Interviewer: What surface of the target does the binder cover?

Designer: The target is a bacterial replication protein, or possibly one domain of it. The binder, a 79-residue miniprotein, lays its first two helices across a largely nonpolar patch with charged residues at the edges. Every structure and outcome here is computed, not measured.

Interviewer: The target sequence is: MNALLMAMCFYYDPLSNKVLRSLREIALECGLATKSLSGEVSITRAIRALESLEKDFEFVACSSDCYSTAEIFFTPKLFEFLGVFPLSLSEARLKCLAAKNSGRESAADII

The starting binder is: SFEAMKNEALMLIIIAKYALLGSPKATEEDFDFLTEMFRKLLKAKTKEEIKEIVREVYERFRGFLSEEERRLFEELLNQ

In silico complex, binder last:
């Protein structure tokens, strides 16, 4: 399991069912980015990895083929692979809703 | 191996995040701390760094964890 997938899991939001960080941000955190002297960032390795996760493994669904800016959604196949069964996911969503409804305003800002 | 321990630790941090998401007692500071620990873990280069990060997460958040989840943390910390 590579660092890219783990970072996406960490930033995953059960309520919106999407990853709350761009591929560029995650690539920088994971060491999959190369910066030029001008500050331009190359994330070619992260793009190839994300494409494989979508096309080959079907663990994610991306909003567009422009992977550097695409929204990233998790599929049921990923949850099955990670051992997070549908009941566990429903439980996580219920816990998130309950915490939000208790008036935890600052927690919503973290996500 | 180092990579195996790092992958286990990353999973434990994710477990902690979901424990916090499911608790009305979790604060913004708790999520900020966990995000910082996750970022440090991504950059960790030694088993000692990994264990220290996991220990800090465990000590702060053990009260949010199930018995089974606590066991997983303790198994890594005892390696």
């Amino acid at each position: 399991m590579n660092a890219l997938l783990m970072a996406m899991c960490f930033y995953y939001d059960p309520l919106s069912n999407k990853v709350l960080r761009s591929l560029r941000e995650i690539a920088l955190e994971c060491g999959l980015a190369t910066k030029s002297l001008s500050g331009e960032v190359s994330i070619t390795r992260a793009i190839r990895a994300l494409e494989s996760l979508e096309k080959d493994f079907e663990f994610v669904a991306c909003s567009s083929d422009c992977y550097s800016t695409a929204e990233i959604f998790f599929t049921p196949k990923l949850f099955e692979f990670l051992g997070v069964f549908p009941l566990s996911l429903s439980e996580a969503r219920l816990k998130c809703l309950a915490a939000k409804n208790s008036g935890r305003e600052s927690a919503a800002d973290i996500i | 191996s180092f990579e195996a321990m790092k992958n286990e630790a990353l999973m434990l941090i994710i477990i902690a995040k979901y424990a916090l998401l499911g608790s009305p007692k979790a604060t913004e500071e708790d999520f900020d701390f966990l995000t910082e620990m996750f970022r440090k873990l991504l950059k960790a280069k030694t088993k000692e760094e990994i264990k220290e990060i996991v220990r800090e997460v465990y000590e702060r958040f053990r009260g949010f964890l199930s018995e089974e989840e606590r066991r997983l943390f303790e198994e890594l910390l005892n390696q």

Each mutant is compared with the parent sequence, the best binder so far. Binder Leu21, in helix 1, rests on target Cys96. What happens to binding with Leu21 to Met?

Designer: Predicted binding stays put, so the parent stands. Methionine also reaches target Pro14 and Ala107, but its flexibility may offset the extra contact.

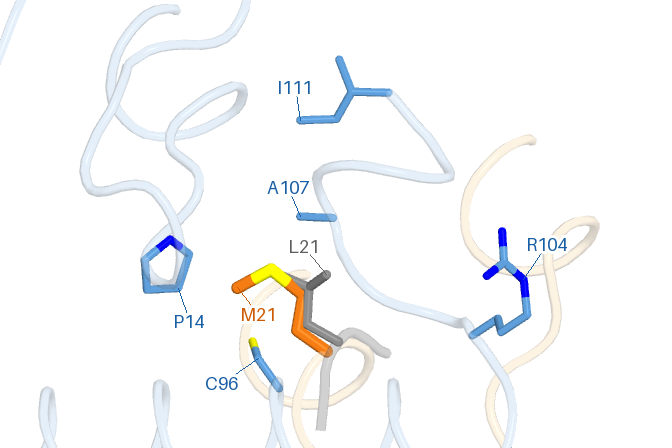
Leu21 to Met near target Pro14, Cys96 and Ala107, with the old side chain gray, the new one orange and target residues blue. Dashes in these pictures mark polar contacts in a single prediction; the discussion ignores those that don't recur across predictions.

Interviewer: Lys17, in helix 1, lies against target Phe10 and hydrogen-bonds to its backbone. Is binding worse or better with Lys17 to His?

Designer: Neither, in the prediction, and lysine stays. Histidine keeps both interactions, which probably explains the tie.

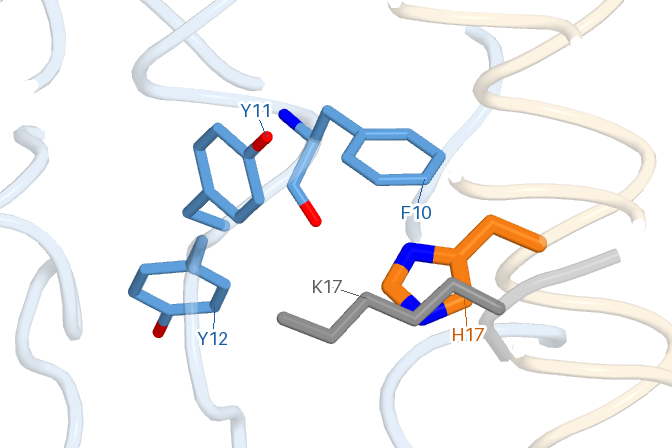
Lys17 to His beside target Phe10, Tyr11 and Tyr12.

Interviewer: Binder Leu10 touches target Met6, Lys17 holds target Phe10, and Leu42 meets target Glu29. Do Leu10 to Arg, Lys17 to Glu and Leu42 to Met together favour binding?

Designer: They strongly disfavour it in the prediction and are dropped. No reliable pose emerges. Arginine brings charge to a nonpolar contact and glutamate cannot donate lysine's hydrogen bond, but the effects can't be separated.

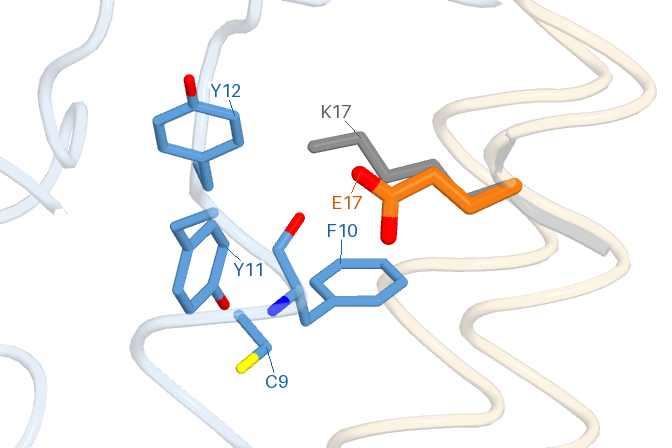
Lys17 to Glu, overlaid on the earlier pose, near target Cys9, Phe10 and Tyr12.

Interviewer: Tyr18, in helix 1, lies on target Pro14 and Ala92. What does Tyr18 to Val do to the complex?

Designer: It is predicted to weaken it, so tyrosine stays. The binder's placement becomes uncertain; valine is probably too short to span the surface the ring covers.

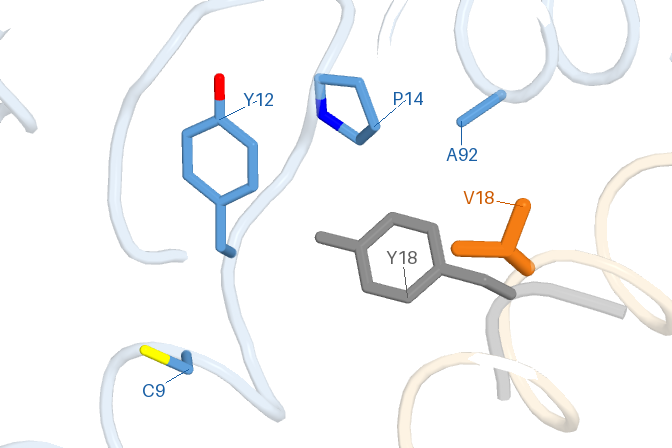
Tyr18 to Val near target Pro14 and Ala92.

Interviewer: In a binder loop, Ala26 grazes target Ala107 and Thr27 has no stable contact; Leu34, in helix 2, touches target Phe10. True or false: Ala26 to Leu, Thr27 to Leu and Leu34 to Met would boost affinity.

Designer: False; predicted affinity stays level, and none is kept. Neither leucine settles on the target, and methionine only brushes Phe10. Binder Tyr18 gains a hydrogen bond to the target's Cys9 backbone, without evident benefit.

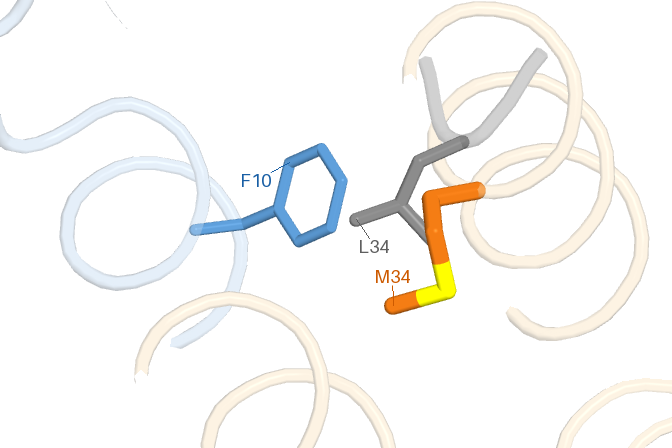
Leu34 to Met beside target Phe10.

Interviewer: Phe31, in helix 2, sits against target Ala107. If I introduce Phe31 to Glu, does binding go down?

Designer: No, it is predicted to hold steady, and the parent is unchanged. Glutamate makes no lasting contact, while the Tyr18 bond to target Cys9 reappears. Either that compensates or the ring contributes little.

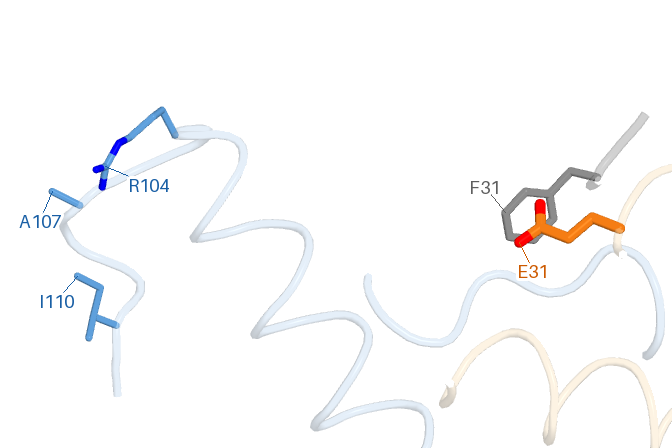
Phe31 to Glu near target Ala107 and Ile110.

Interviewer: Again Leu10 touches target Met6 and Lys17 holds target Phe10, while the binder's own Glu29 has no regular partner. What happens with Leu10 to Phe, Lys17 to Ala and Glu29 to Arg?

Designer: Predicted binding falls sharply, with no dependable pose, so all are discarded. Alanine cannot make lysine's hydrogen bond and phenylalanine may crowd Met6, though neither is tested alone.

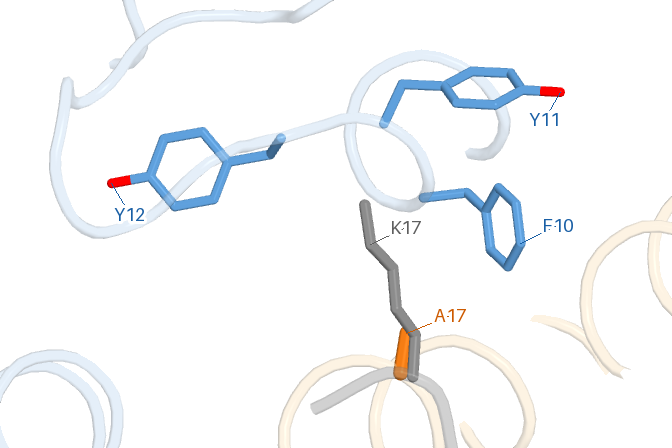
Lys17 to Ala beside target Phe10, Tyr11 and Tyr12.

Interviewer: Leu21 rests on target Cys96, binder Glu29 has no partner, and Leu34 touches target Phe10. Is binding worse or better with Leu21 to Ile, Glu29 to Lys and Leu34 to Ser?

Designer: Better, by prediction, and this mutant becomes the parent sequence. Isoleucine keeps Cys96, lysine finds no partner, and serine just skims Phe10. Tyr18 bonds to target Cys9, but it does that in neutral mutants too. The contacts don't explain the gain, and no single replacement can take credit.

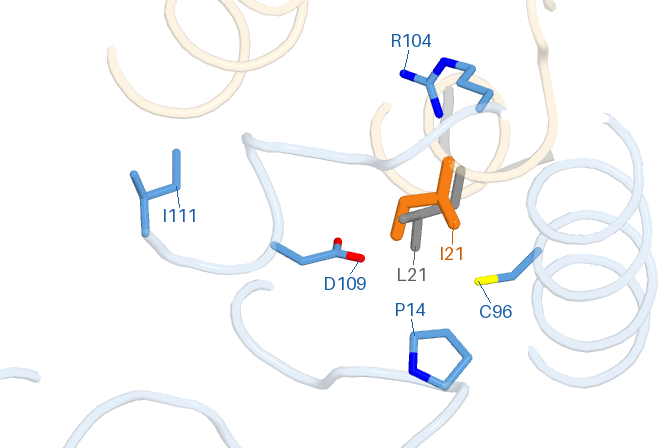
Leu21 to Ile near target Pro14, Cys96 and Ile111.

Interviewer: Thr35, in helix 2, also contacts target Phe10. Does Thr35 to Arg favour binding or disfavour it?

Designer: It greatly favours predicted binding and joins the parent sequence. Arginine keeps Phe10, lies against target Ile111, and hydrogen-bonds to the backbones of Ile110 and Ile111. Its long, donor-rich side chain probably secures the end of the target chain, outweighing any repulsion from target Arg21. Other contacts rearrange too: binder Lys6 reaches target Met6, Asn7 reaches Met1 and Lys17 reaches Ile111, while Tyr18 gives up its bond to Cys9.

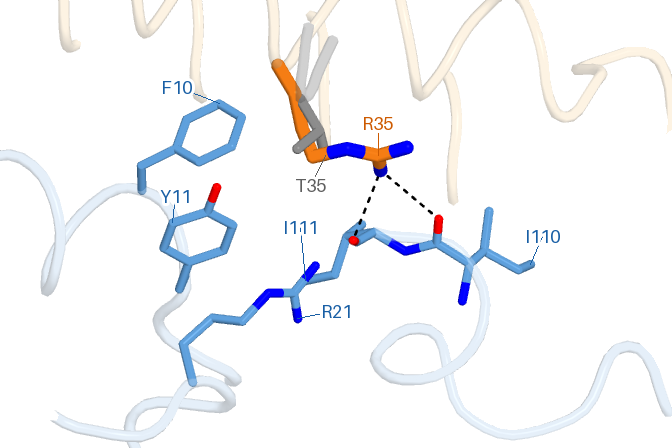
Thr35 to Arg among target Phe10, Arg21, Ile110 and Ile111.

Interviewer: Ser23, in the loop after helix 1, lightly touches target Arg104. What does Ser23 to Gln do to the complex?

Designer: It weakens it greatly in the prediction, so serine stays. Glutamine grazes target Lys95 and the binder shifts. Binder Met11 and Ile14 gain target Met6, but Lys6, Asn7 and Ile13 lose their holds on target Met6, Met1 and Phe10. The loop may need a small residue here to seat the helix.

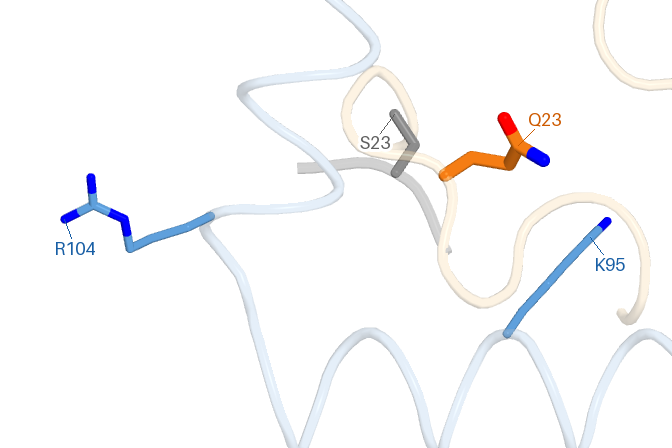
Ser23 to Gln near target Lys95 and Arg104.

Interviewer: Tyr18 now covers target Pro14, Ala92 and Cys96 and hydrogen-bonds to the backbone of target Tyr12. True or false: Tyr18 to Ile would boost affinity.

Designer: False; predicted affinity drops steeply, and tyrosine stays. Isoleucine keeps only Ala92. As with valine, a branched aliphatic residue seems unable to replace the ring's reach and hydroxyl.

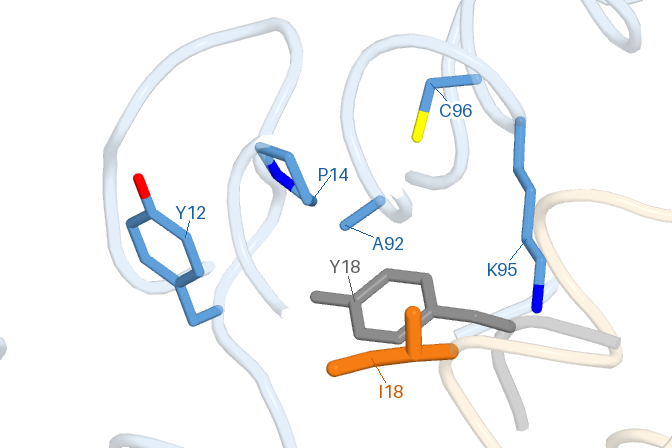
Tyr18 to Ile among target Tyr12, Pro14, Ala92 and Cys96.

Interviewer: Glu3, early in helix 1, brushes target Met1. With Glu3 to Asp, does binding go down?

Designer: No, it is expected to hold steady, and the parent remains. The shorter acid loses a contact that was probably marginal anyway.

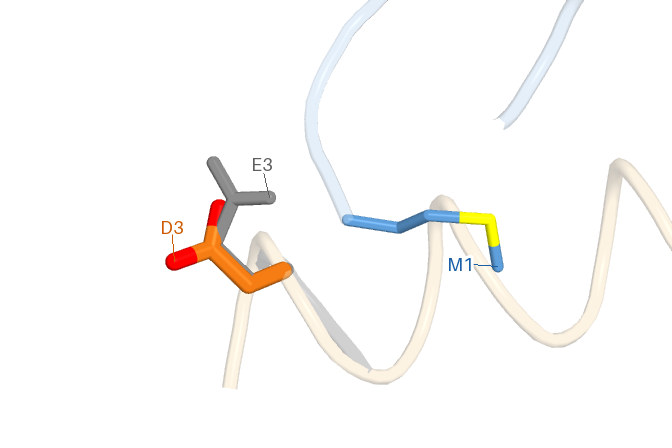
Glu3 to Asp near target Met1.

Interviewer: Ile14, in helix 1, nestles against target Cys9 and Phe10. What happens with Ile14 to Leu?

Designer: Predicted binding barely moves, so isoleucine stays. Leucine keeps both contacts, and binder Ile15 picks up target Pro86. Either nonpolar shape appears to fit.

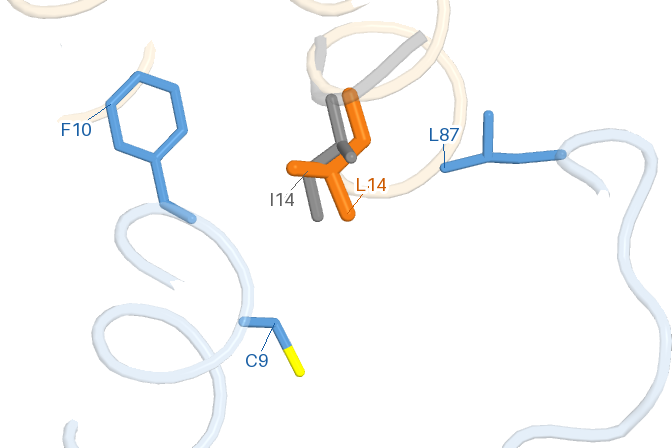
Ile14 to Leu near target Cys9, Phe10 and Leu87.

Interviewer: Leu41, in helix 2, leans on target Met6. Is binding worse or better with Leu41 to Glu?

Designer: Much worse, as modelled, so leucine stays. Glutamate loses Met6, as does binder Lys6, and Ile13 leaves target Phe10. A charge probably suits this greasy spot poorly and may disturb the binder's own packing.

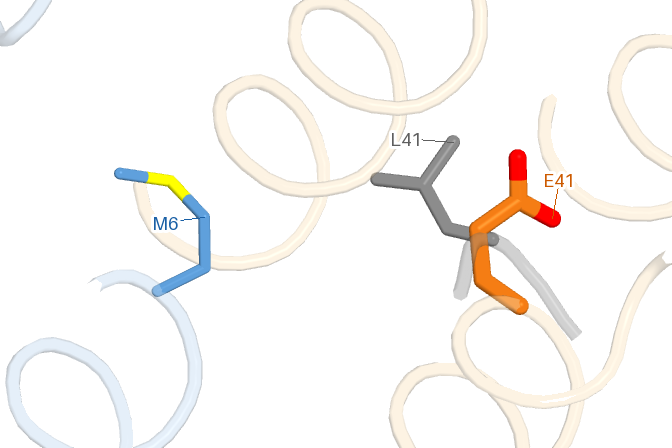
Leu41 to Glu beside target Met6.

Interviewer: Arg35 holds target Phe10, Ile110 and Ile111. Arg39 forms a salt bridge with target Glu29, and Glu69, in helix 4, forms one with target Lys95 while sitting near target Glu91. Do Arg35 to Ser, Arg39 to His and Glu69 to Leu favour binding?

Designer: They heavily disfavour predicted binding and are rejected. No trustworthy pose remains. Losing Arg35 plausibly matters, given its earlier effect alone, but both salt-bridging residues go with it.

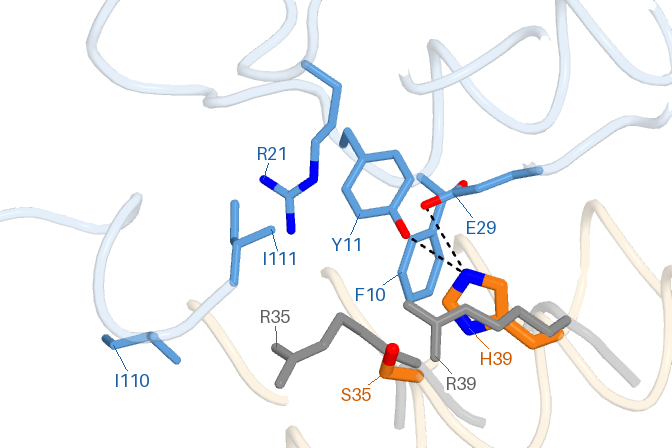
Arg35 to Ser and Arg39 to His near target Phe10, Glu29, Ile110 and Ile111.

Interviewer: Lys17 now touches target Ile111 as well as Phe10, whose backbone it still bonds to. What does Lys17 to Leu do to the complex?

Designer: It is predicted to weaken it, and lysine stays. Leucine touches both residues but loses the hydrogen bond. Since histidine keeps that bond and is tolerated, a donor seems to be what counts.

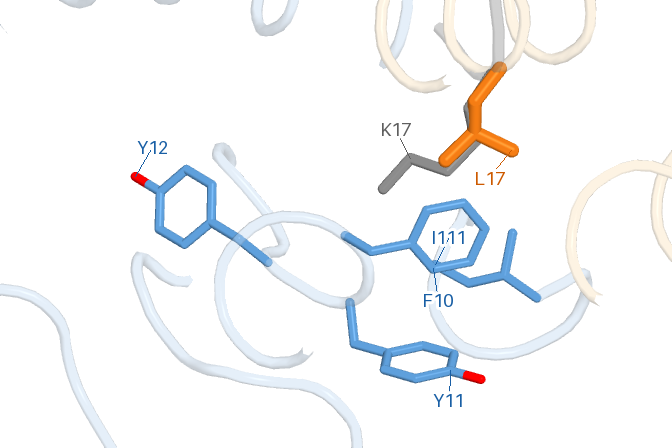
Lys17 to Leu near target Phe10 and Ile111.

Interviewer: Binder Lys6 lies on target Met6, Ala19 skims target Lys95, and Arg39 pairs with target Glu29. True or false: Lys6 to Ala, Ala19 to Pro and Arg39 to Val would boost affinity.

Designer: False; computed affinity falls a long way, and the parent stands. Proline presses on Lys95, but alanine and valine lose their partners, and Arg35 loses its bond to target Ile110 and its packing against Ile111. Proline may also distort helix 1; the blame can't be divided.

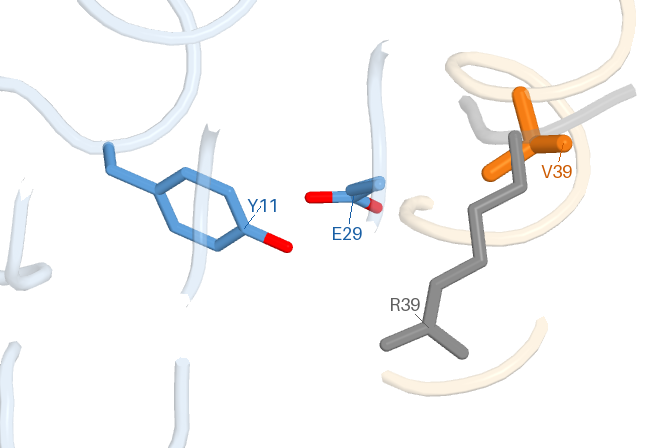
Arg39 to Val near target Tyr11 and Glu29.

Interviewer: Ile21 touches target Cys96 and Ile111, and its backbone hydrogen-bonds to target Arg104. With Ile21 to His, does binding go down?

Designer: No, it holds steady in the prediction, and isoleucine stays. Histidine keeps Cys96 and the backbone bond, trading Ile111 for target Lys95 and Ile110. This position seems to accept varied side chains.

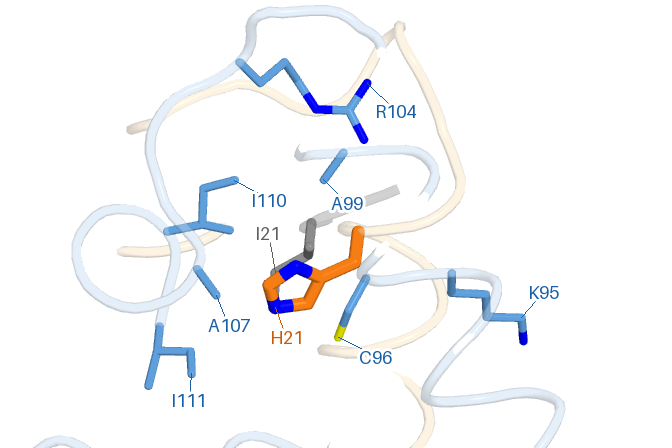
Ile21 to His among target Lys95, Cys96, Arg104 and Ile110.

Interviewer: In helix 1, Lys6 touches target Met6, Asn7 touches target Met1, and Gly22 grazes target Lys95 and Arg104. What happens with Lys6 to Arg, Asn7 to Val and Gly22 to Glu?

Designer: Predicted binding decreases, so none is kept. Arginine and valine retain the methionine contacts, and glutamate lies against Lys95. Target Arg104 trades binder Pro24 for the Ser23 backbone, but neutral mutants show that too. Losing glycine at the helix end could strain the turn, though the contacts leave the cause unclear.

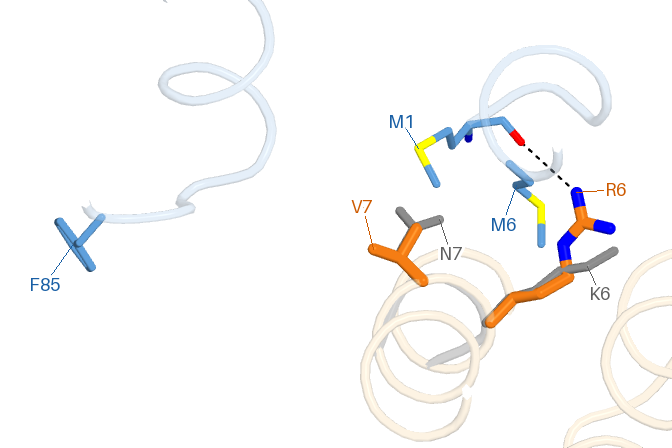
Lys6 to Arg and Asn7 to Val near target Met1, Met6 and Phe85.

Interviewer: Which design comes out best overall?

Designer: The one carrying Leu21 to Ile, Glu29 to Lys, Leu34 to Ser and Thr35 to Arg. It is predicted to bind far better than the start, with a confidently modelled interface.

Its sequence is: SFEAMKNEALMLIIIAKYALIGSPKATEKDFDFSREMFRKLLKAKTKEEIKEIVREVYERFRGFLSEEERRLFEELLNQ

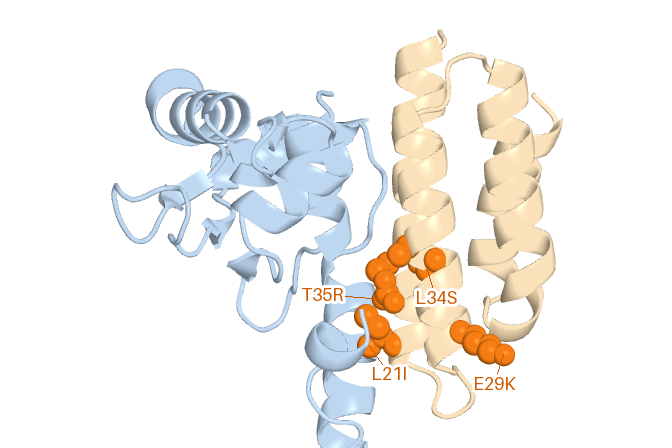
The final complex, with the target pale blue, the binder pale orange and side chains that differ from the start as orange spheres.

Interviewer: So what does this target want from a binder?

Designer: The predictions favour nonpolar cover for target Met6 and Phe10, supplied by binder Leu10, Ile13, Ile14, Phe38, Leu41 and Leu42. Around that, they favour side chains that both pack and hydrogen-bond to the target's backbone: arginine at 35 for Ile110 and Ile111, tyrosine at 18 for Tyr12, and lysine or histidine at 17 for Phe10. The salt bridges from binder Arg39 and Glu69 look worth keeping, though neither is tested alone.

Binder positions 3, 14, 21 and 31 tolerate the replacements tried. The predictions argue against an acid at 41, branched aliphatic residues at 18, losing the donor at 17, and enlarging Ser23 to glutamine.